# Antibody Fv variants against a KTSC domain-containing protein

The antibody covers a surface of the KTSC domain-containing protein where strands, loops and helices meet, and where charged and polar side chains lie beside nonpolar ones. All structures and binding effects here are model predictions, and experiments might show otherwise.

Target: MPSSVIRAWNYDEAEQRLDVTFVSGKRYSYHEVPPPVAEGMREAFSKGSYFNRRIRDHFAFTEHRRRTSLAE

Starting design: VH: QVQLQQSGPRLVRPSQTLSLTCAISGDSISNEGVTWSWIRQSPSRGLEWLGRTYAYPGASNDYAVSVKSRITVNPDTSRNQFTLQLNSVTPEDTALYYCARMILKKLAFDIWGQGTLVTVSS VL: QSALTQPASVSGSPGQSITISCTGTSSDVRGSNFISWYQQHPDKAPKVLLYEVSKRASGVSSRFSGSKSGNTASLTISGLQAEDQADYHCSSRASINKWVFGGGTKLTVL

Predicted complex (target, then binder):
Amino acid sequence: MPSSVIRAWNYDEAEQRLDVTFVSGKRYSYHEVPPPVAEGMREAFSKGSYFNRRIRDHFAFTEHRRRTSLAE
Amino acid sequence: QVQLQQSGPRLVRPSQTLSLTCAISGDSISNEGVTWSWIRQSPSRGLEWLGRTYAYPGASNDYAVSVKSRITVNPDTSRNQFTLQLNSVTPEDTALYYCARMILKKLAFDIWGQGTLVTVSS
Amino acid sequence: QSALTQPASVSGSPGQSITISCTGTSSDVRGSNFISWYQQHPDKAPKVLLYEVSKRASGVSSRFSGSKSGNTASLTISGLQAEDQADYHCSSRASINKWVFGGGTKLTVL
């Protein structure tokens, strides 16, 4: 499986939602992520490796559209 | 194959503690892909989610605001079960109580216990 | 607690189609893809029919389908059968209580 390089991430504790932006520009929200699992993102030496092991394919998610600054 | 078997008393006096147990077979309480909840049902309130426990080390449980000051849900990994404790009950806590498993990848309660009707009266 | 509003009852004849609505706030319905539907026969525990608005749980007949438009999610049952007579509940995630349920709809098959 291809690894994804993470540009940024944020955890909303009240909503238990992990928001991830990849260097590709793709953005995902992972839902109902337990706080200890999200804390692992903060503590991991390799964020991408941790994400692939503990987050990817383990939680329900929403993929977000590209930024509205794209030409149309 | 996954089953949730409930047990506990069916009559509780006002001001006492309601305690129920949910035994899990065919799955592990430590399954990191799920969470374990208590949900109750009454004619006046319908289905009402009460709270859940995580099997993750260090995770805090989540509880519904309406009962948060009175509820505790405890996992027991050695017995592969979890319990509900609801303190200071009143007749409004009379309900049919269910335990349920939620699949985190689906965000749905896919396995339910058989239900325990608990009556709170003097 | 956010209110998910369902009709108290609906009815239909065998072979017909019926739709049960579930209306809530924008945060409970319009902004959420995590709407589930449960079937409950008398004296039985609820059984999940649909999750994520329209996805069928394992073993659930294709006669059950779901959709969402604006602040309303819908369960449609086609080809009604006598055994479809039951209560039906919708649910969604809510930030205050984590999960909320609709008041339930009694389906009568005449």

Numbering is sequential along each chain rather than following an antibody scheme. Binder residues are marked VH or VL. Each variant is made from, and compared with, the best design so far, called the template.

## 1. VH Y56H, VH L104I and VL R93A

VH Y56 in CDR-H2 rests against target P34 and V37. VH L104 in CDR-H3 contacts target F59 and shares a backbone hydrogen bond with target A60. VL R93 in CDR-L3 forms salt bridges with target E15 and E32. Together, the three changes hurt predicted binding, and the template stays.

VH H56 lies against target P36 and V37, and VH I104 keeps the leucine's contacts. VL A93 makes no lasting contact, and VH R52 loses its hydrogen bond to target Q16. The missing salt bridges are a plausible cause, though no change is isolated.

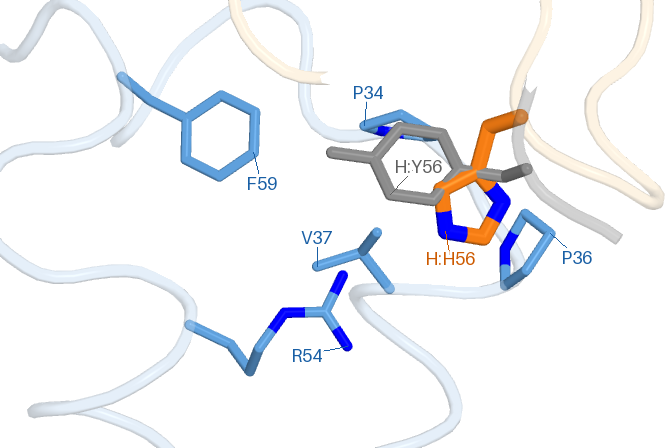
VH Y56H is shown with the old side chain in gray, the new one in orange, and target P34, P36, V37, R54 and F59 in blue. The close-ups each come from a single predicted structure, whose polar contacts are dashed; the discussion ignores those that don't recur across predictions.

## 2. VH R52L

VH R52 in CDR-H2 hydrogen-bonds to target Q16 and forms a salt bridge with target E32. Predicted affinity for the R52L variant goes down, so arginine is retained.

Leucine makes neither interaction. VH Y54 gains a hydrogen bond to target E32, but VH D62 now sits close to that same acid. The change probably trades a favorable charge pair for repulsion.

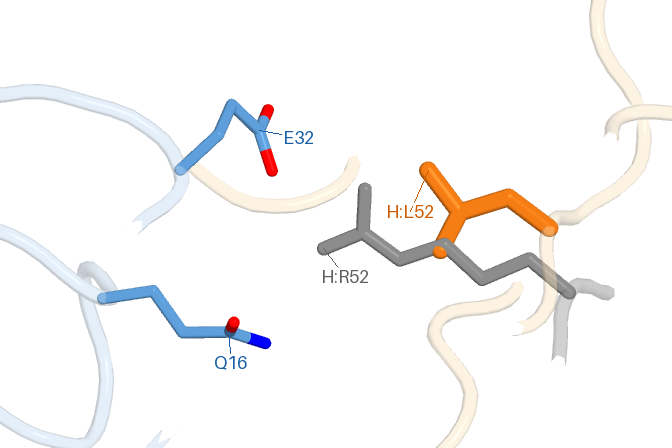
VH R52L is shown with target Q16 and E32.

## 3. VL V29D

VL V29 in CDR-L1 has no stable contact with the target. The V29D variant is predicted to be a better binder than the template and replaces it.

The aspartate only grazes target H64, but neighboring VL R30 gains a salt bridge with target E15. The benefit may therefore be indirect, arising from how the loop presents that arginine.

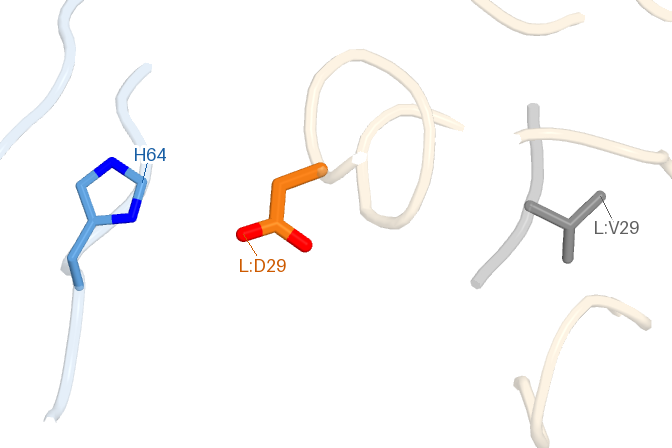
VL V29D is shown with target H64, with the old binder overlaid on the new pose.

## 4. VH L104S, VL N97L and VL W99R

VH L104 contacts target F59 and the backbone of target A60, while VL N97 and W99 in CDR-L3 have no steady partners on the target. Under these changes the modeled interface becomes stronger, and all three enter the template.

VH S104 preserves the leucine's contacts, VL L97 meets target Q16, and VL R99 forms a salt bridge with target E32. VH K105 also settles against target F59. Added positive charge beside the glutamate is a likely contributor, but this variant alone cannot assign credit.

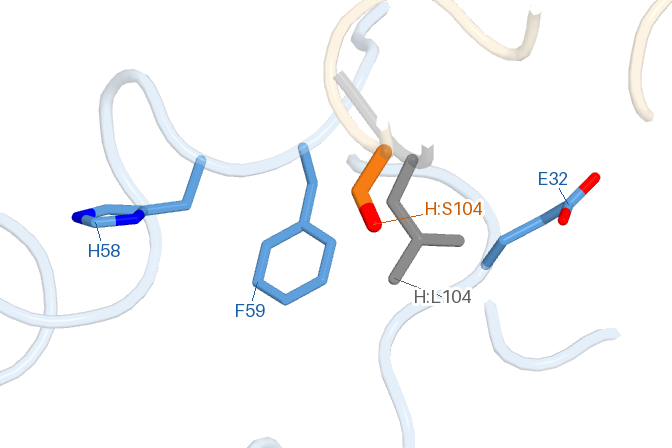
VH L104S is shown with target E32, H58 and F59.

## 5. VH Y56F

This change removes the hydroxyl from VH Y56, which touches target P34 and V37 in the starting design. It leaves predicted binding essentially where it is and is not adopted.

Phenylalanine still contacts target V37, while VL F34 loses contact with target F61. The hydroxyl appears to add little beside this nonpolar patch.

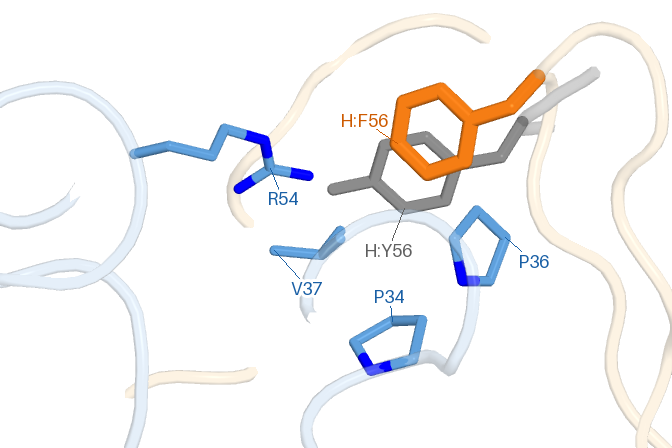
VH Y56F is shown with target P34, P36, V37 and R54.

## 6. VH S104R

VH S104 lies against target F59 and bonds to the backbone of target A60. The S104R variant is expected to bind about equally well, and serine stays.

Arginine keeps both interactions, reaches target P34 and hydrogen-bonds to the backbone of target E32. The cost of ordering and desolvating a long, charged side chain may offset these additions.

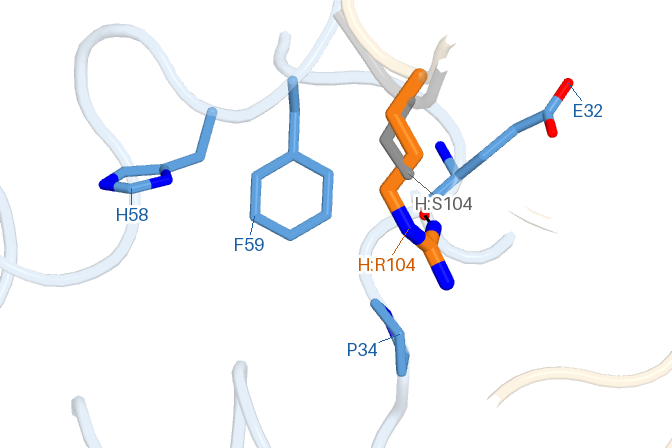
VH S104R is shown with target E32, P34, H58 and F59.

## 7. VL R99W

VL R99 pairs with target E32, and this change restores the original tryptophan. The reversal hurts predicted binding, so the template keeps arginine.

Tryptophan only brushes the glutamate and cannot complement its charge. Because nothing else is changed, the result supports a contribution from the VL R99 salt bridge to the gain in variant 4.

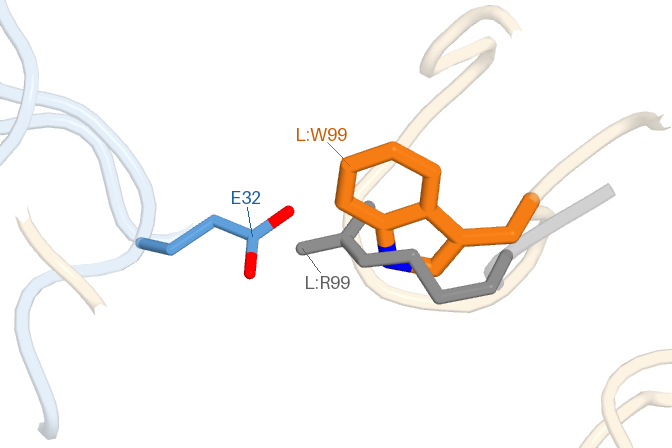
VL R99W is shown with target E32.

## 8. VH A59Y, VH L107R and VL R30Y

VH A59 in CDR-H2 touches target P36, and VH L107 in CDR-H3 sits against target E32 and A60. VL R30 pairs with target E15 and bonds through its backbone to target H31. Predicted affinity for this variant falls sharply, and none of the changes is kept.

VH Y59 hydrogen-bonds to target Q16 and covers target P34 through P36, while VH R107 keeps the leucine's partners. VL Y30 engages target R17 and T62 instead of E15 and H31. The backbone bond between VH S104 and target A60 disappears, as do the VL F34 contacts with target A60 and F61. The substitutions may shift the antibody out of position, but their separate effects are unknown.

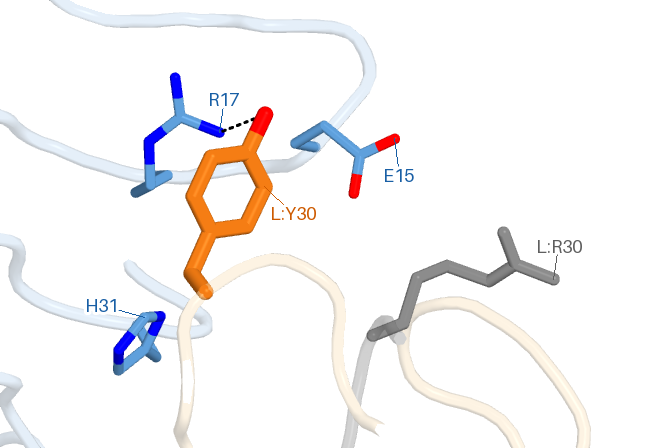
VL R30Y is shown with target E15, R17 and H31, with the old binder overlaid on the new pose.

## 9. VH K105H

VH K105 in CDR-H3 lies along target H58 and F59 and shares a backbone hydrogen bond with the former. The K105H variant is predicted to be about as good a binder as the template, which stays.

Histidine touches both residues but loses the hydrogen bond. That bond may contribute little, or the ring may compensate for it.

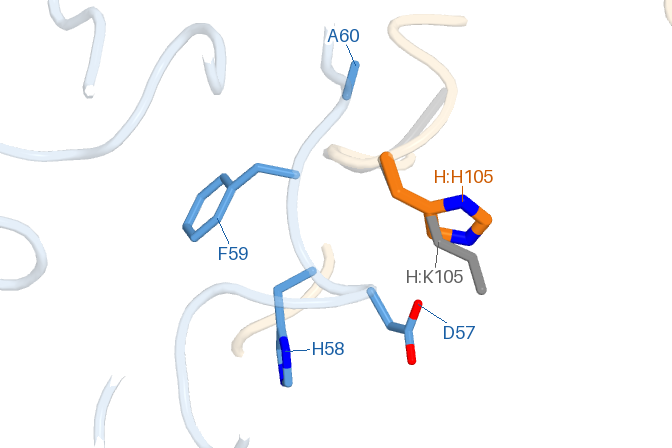
VH K105H is shown with target D57, H58, F59 and A60.

## 10. VH K105R

The same lysine, beside target H58 and F59, now becomes arginine. Under K105R, the modeled interface is neither stronger nor weaker, and lysine is retained.

Arginine makes only glancing contact with target D57 through A60. Together with the histidine result, this suggests that close contact at VH 105 matters little.

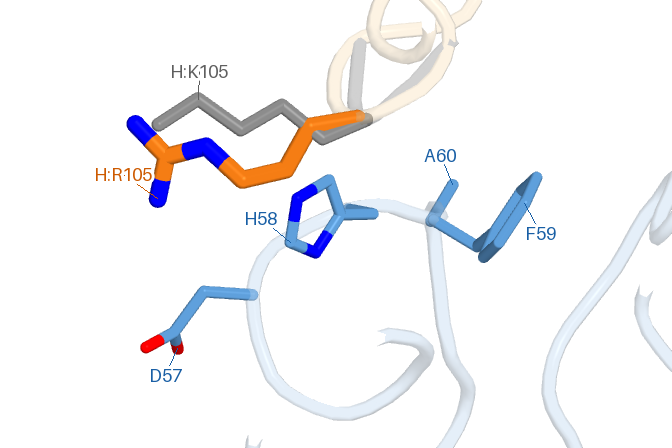
VH K105R is shown with target D57, H58, F59 and A60.

## 11. VL F34P

VL F34 in CDR-L1 rests on target H31, A60 and F61. Overall, F34P moves predicted binding in neither direction and is not carried forward.

Proline touches only target H31, which VL R93 no longer engages. VH L107 gains contact with that histidine, and new hydrogen bonds link VL S32 to target T62 and VL R93 to the backbone of target A14. These adjustments may make up for the lost aromatic ring.

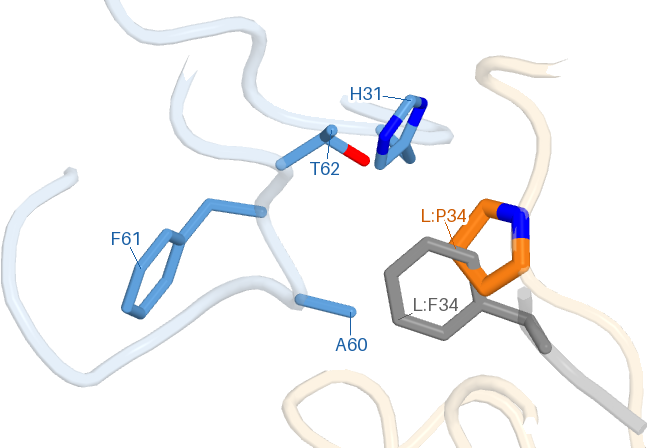
VL F34P is shown with target H31, A60, F61 and T62.

## 12. VH L107H, VL R93K and VL L97Y

VH L107 contacts target E32 and A60, and VL L97 touches target Q16. VL R93 hydrogen-bonds to target H31 and forms a salt bridge with target E32. The variant is expected to bind far worse, and the template is unchanged.

VH H107 keeps the leucine's partners, but VL K93 touches target E32 without either polar interaction, and VL Y97 only skims target A14. VL I96 picks up target Q16 and E32, while VL F34 leaves target F61. Lysine may lack the reach and bonding geometry of arginine, although the other changes could also explain the loss.

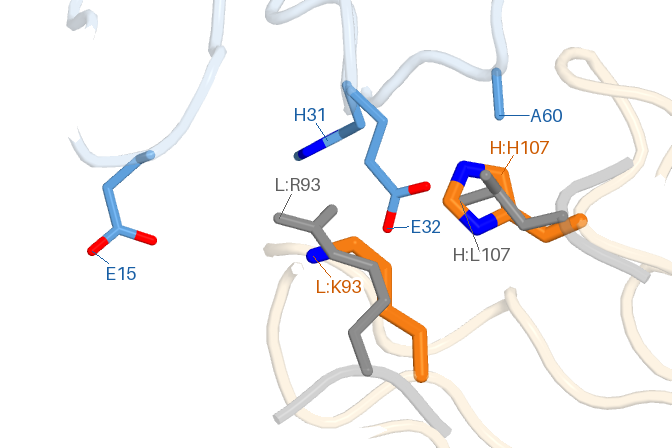
VH L107H and VL R93K are shown with target E15, H31, E32 and A60.

## 13. VL S95Y

VL S95 in CDR-L3 has marginal contact with target E15. Changing it to tyrosine makes little difference to predicted binding, so serine remains.

The ring finds no stable partner on the target, and VL F34 loses contact with target F61. This position seems too peripheral for added bulk to help.

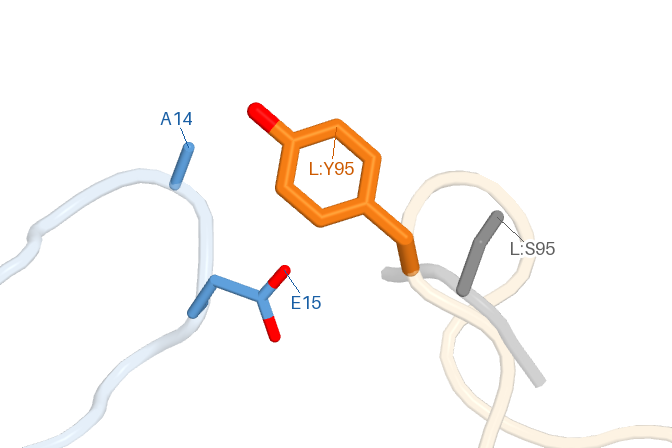
VL S95Y is shown with target A14 and E15.

## 14. VH R52N

In the template, VH R52 forms a salt bridge with target E32. Predicted affinity for the R52N variant goes down, and the change is discarded.

Asparagine has no lasting target contact. VL L97 gains contact with target E32, while VL R93 loses its hold on target H31. Nonpolar leucine and polar asparagine both fall short at VH 52, suggesting that arginine's charge and length matter.

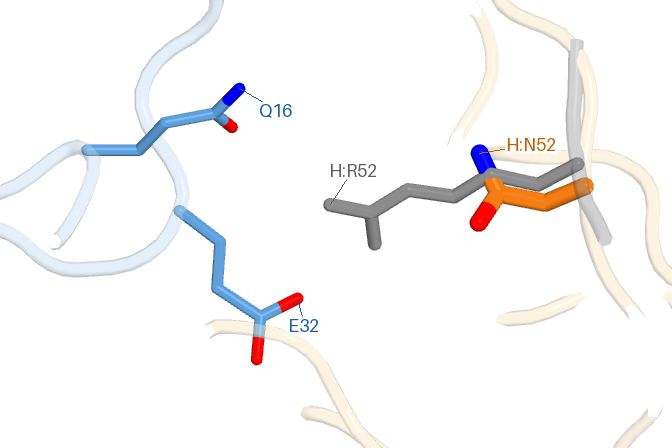
VH R52N is shown with target Q16 and E32.

## 15. VH E32Y

VH E32 in CDR-H1, distinct from the target glutamate of the same number, forms a salt bridge with target R54. Under E32Y, the modeled interface becomes stronger, and this variant becomes the template.

Tyrosine nestles among target V37, R54, H58 and F59 and hydrogen-bonds to the backbone of target R54. Covering this partly nonpolar patch apparently outweighs losing both the salt bridge and the contact between VL L97 and target Q16.

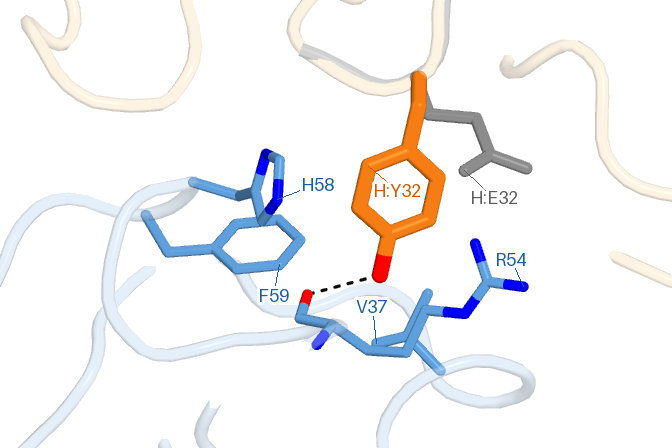
VH E32Y is shown with target V37, R54, H58 and F59.

## The resulting design and the target's preferences

Variant 15 is the best design overall, carrying VH E32Y and L104S with VL V29D, N97L and W99R. It is predicted to bind far better than the starting design, and its interface is modeled with confidence.

Final design: VH: QVQLQQSGPRLVRPSQTLSLTCAISGDSISNYGVTWSWIRQSPSRGLEWLGRTYAYPGASNDYAVSVKSRITVNPDTSRNQFTLQLNSVTPEDTALYYCARMISKKLAFDIWGQGTLVTVSS VL: QSALTQPASVSGSPGQSITISCTGTSSDDRGSNFISWYQQHPDKAPKVLLYEVSKRASGVSSRFSGSKSGNTASLTISGLQAEDQADYHCSSRASILKRVFGGGTKLTVL

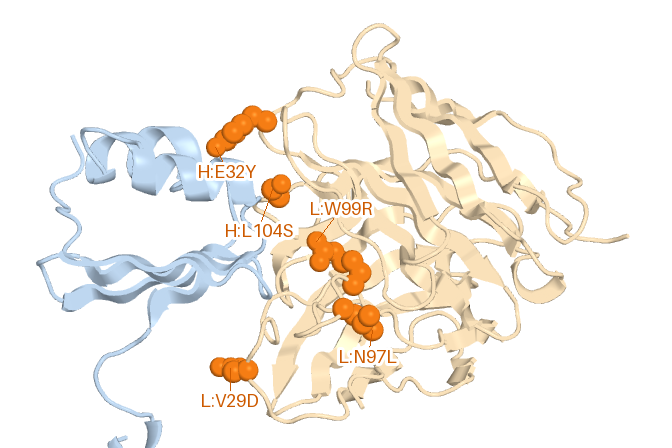
The final complex is shown with the target in pale blue, the binder in pale orange, and side chains that differ from the start as orange spheres.

The predictions favor arginines at VH 52, VL 93 and VL 99, all paired with target E32. Single changes support VH 52 and VL 99, whereas the evidence for VL 93 comes from combined changes. They also favor tyrosine at VH 32, which supplies both an aromatic surface and a hydrogen bond at the patch around target R54 and F59.

At VH 104, side chains of very different sizes preserve the backbone bond to target A60. VH Y54 and D62 hydrogen-bond to target Q16, though neither is varied. The single substitutions tried at VH 56, VH 105, VL 34 and VL 95 have little predicted effect.

The predictions argue against removing the arginines around target E32, and against assuming that more contacts mean tighter binding. They also suggest keeping leucine at VH 107, since both variants that replace it fare far worse, although each carries other changes.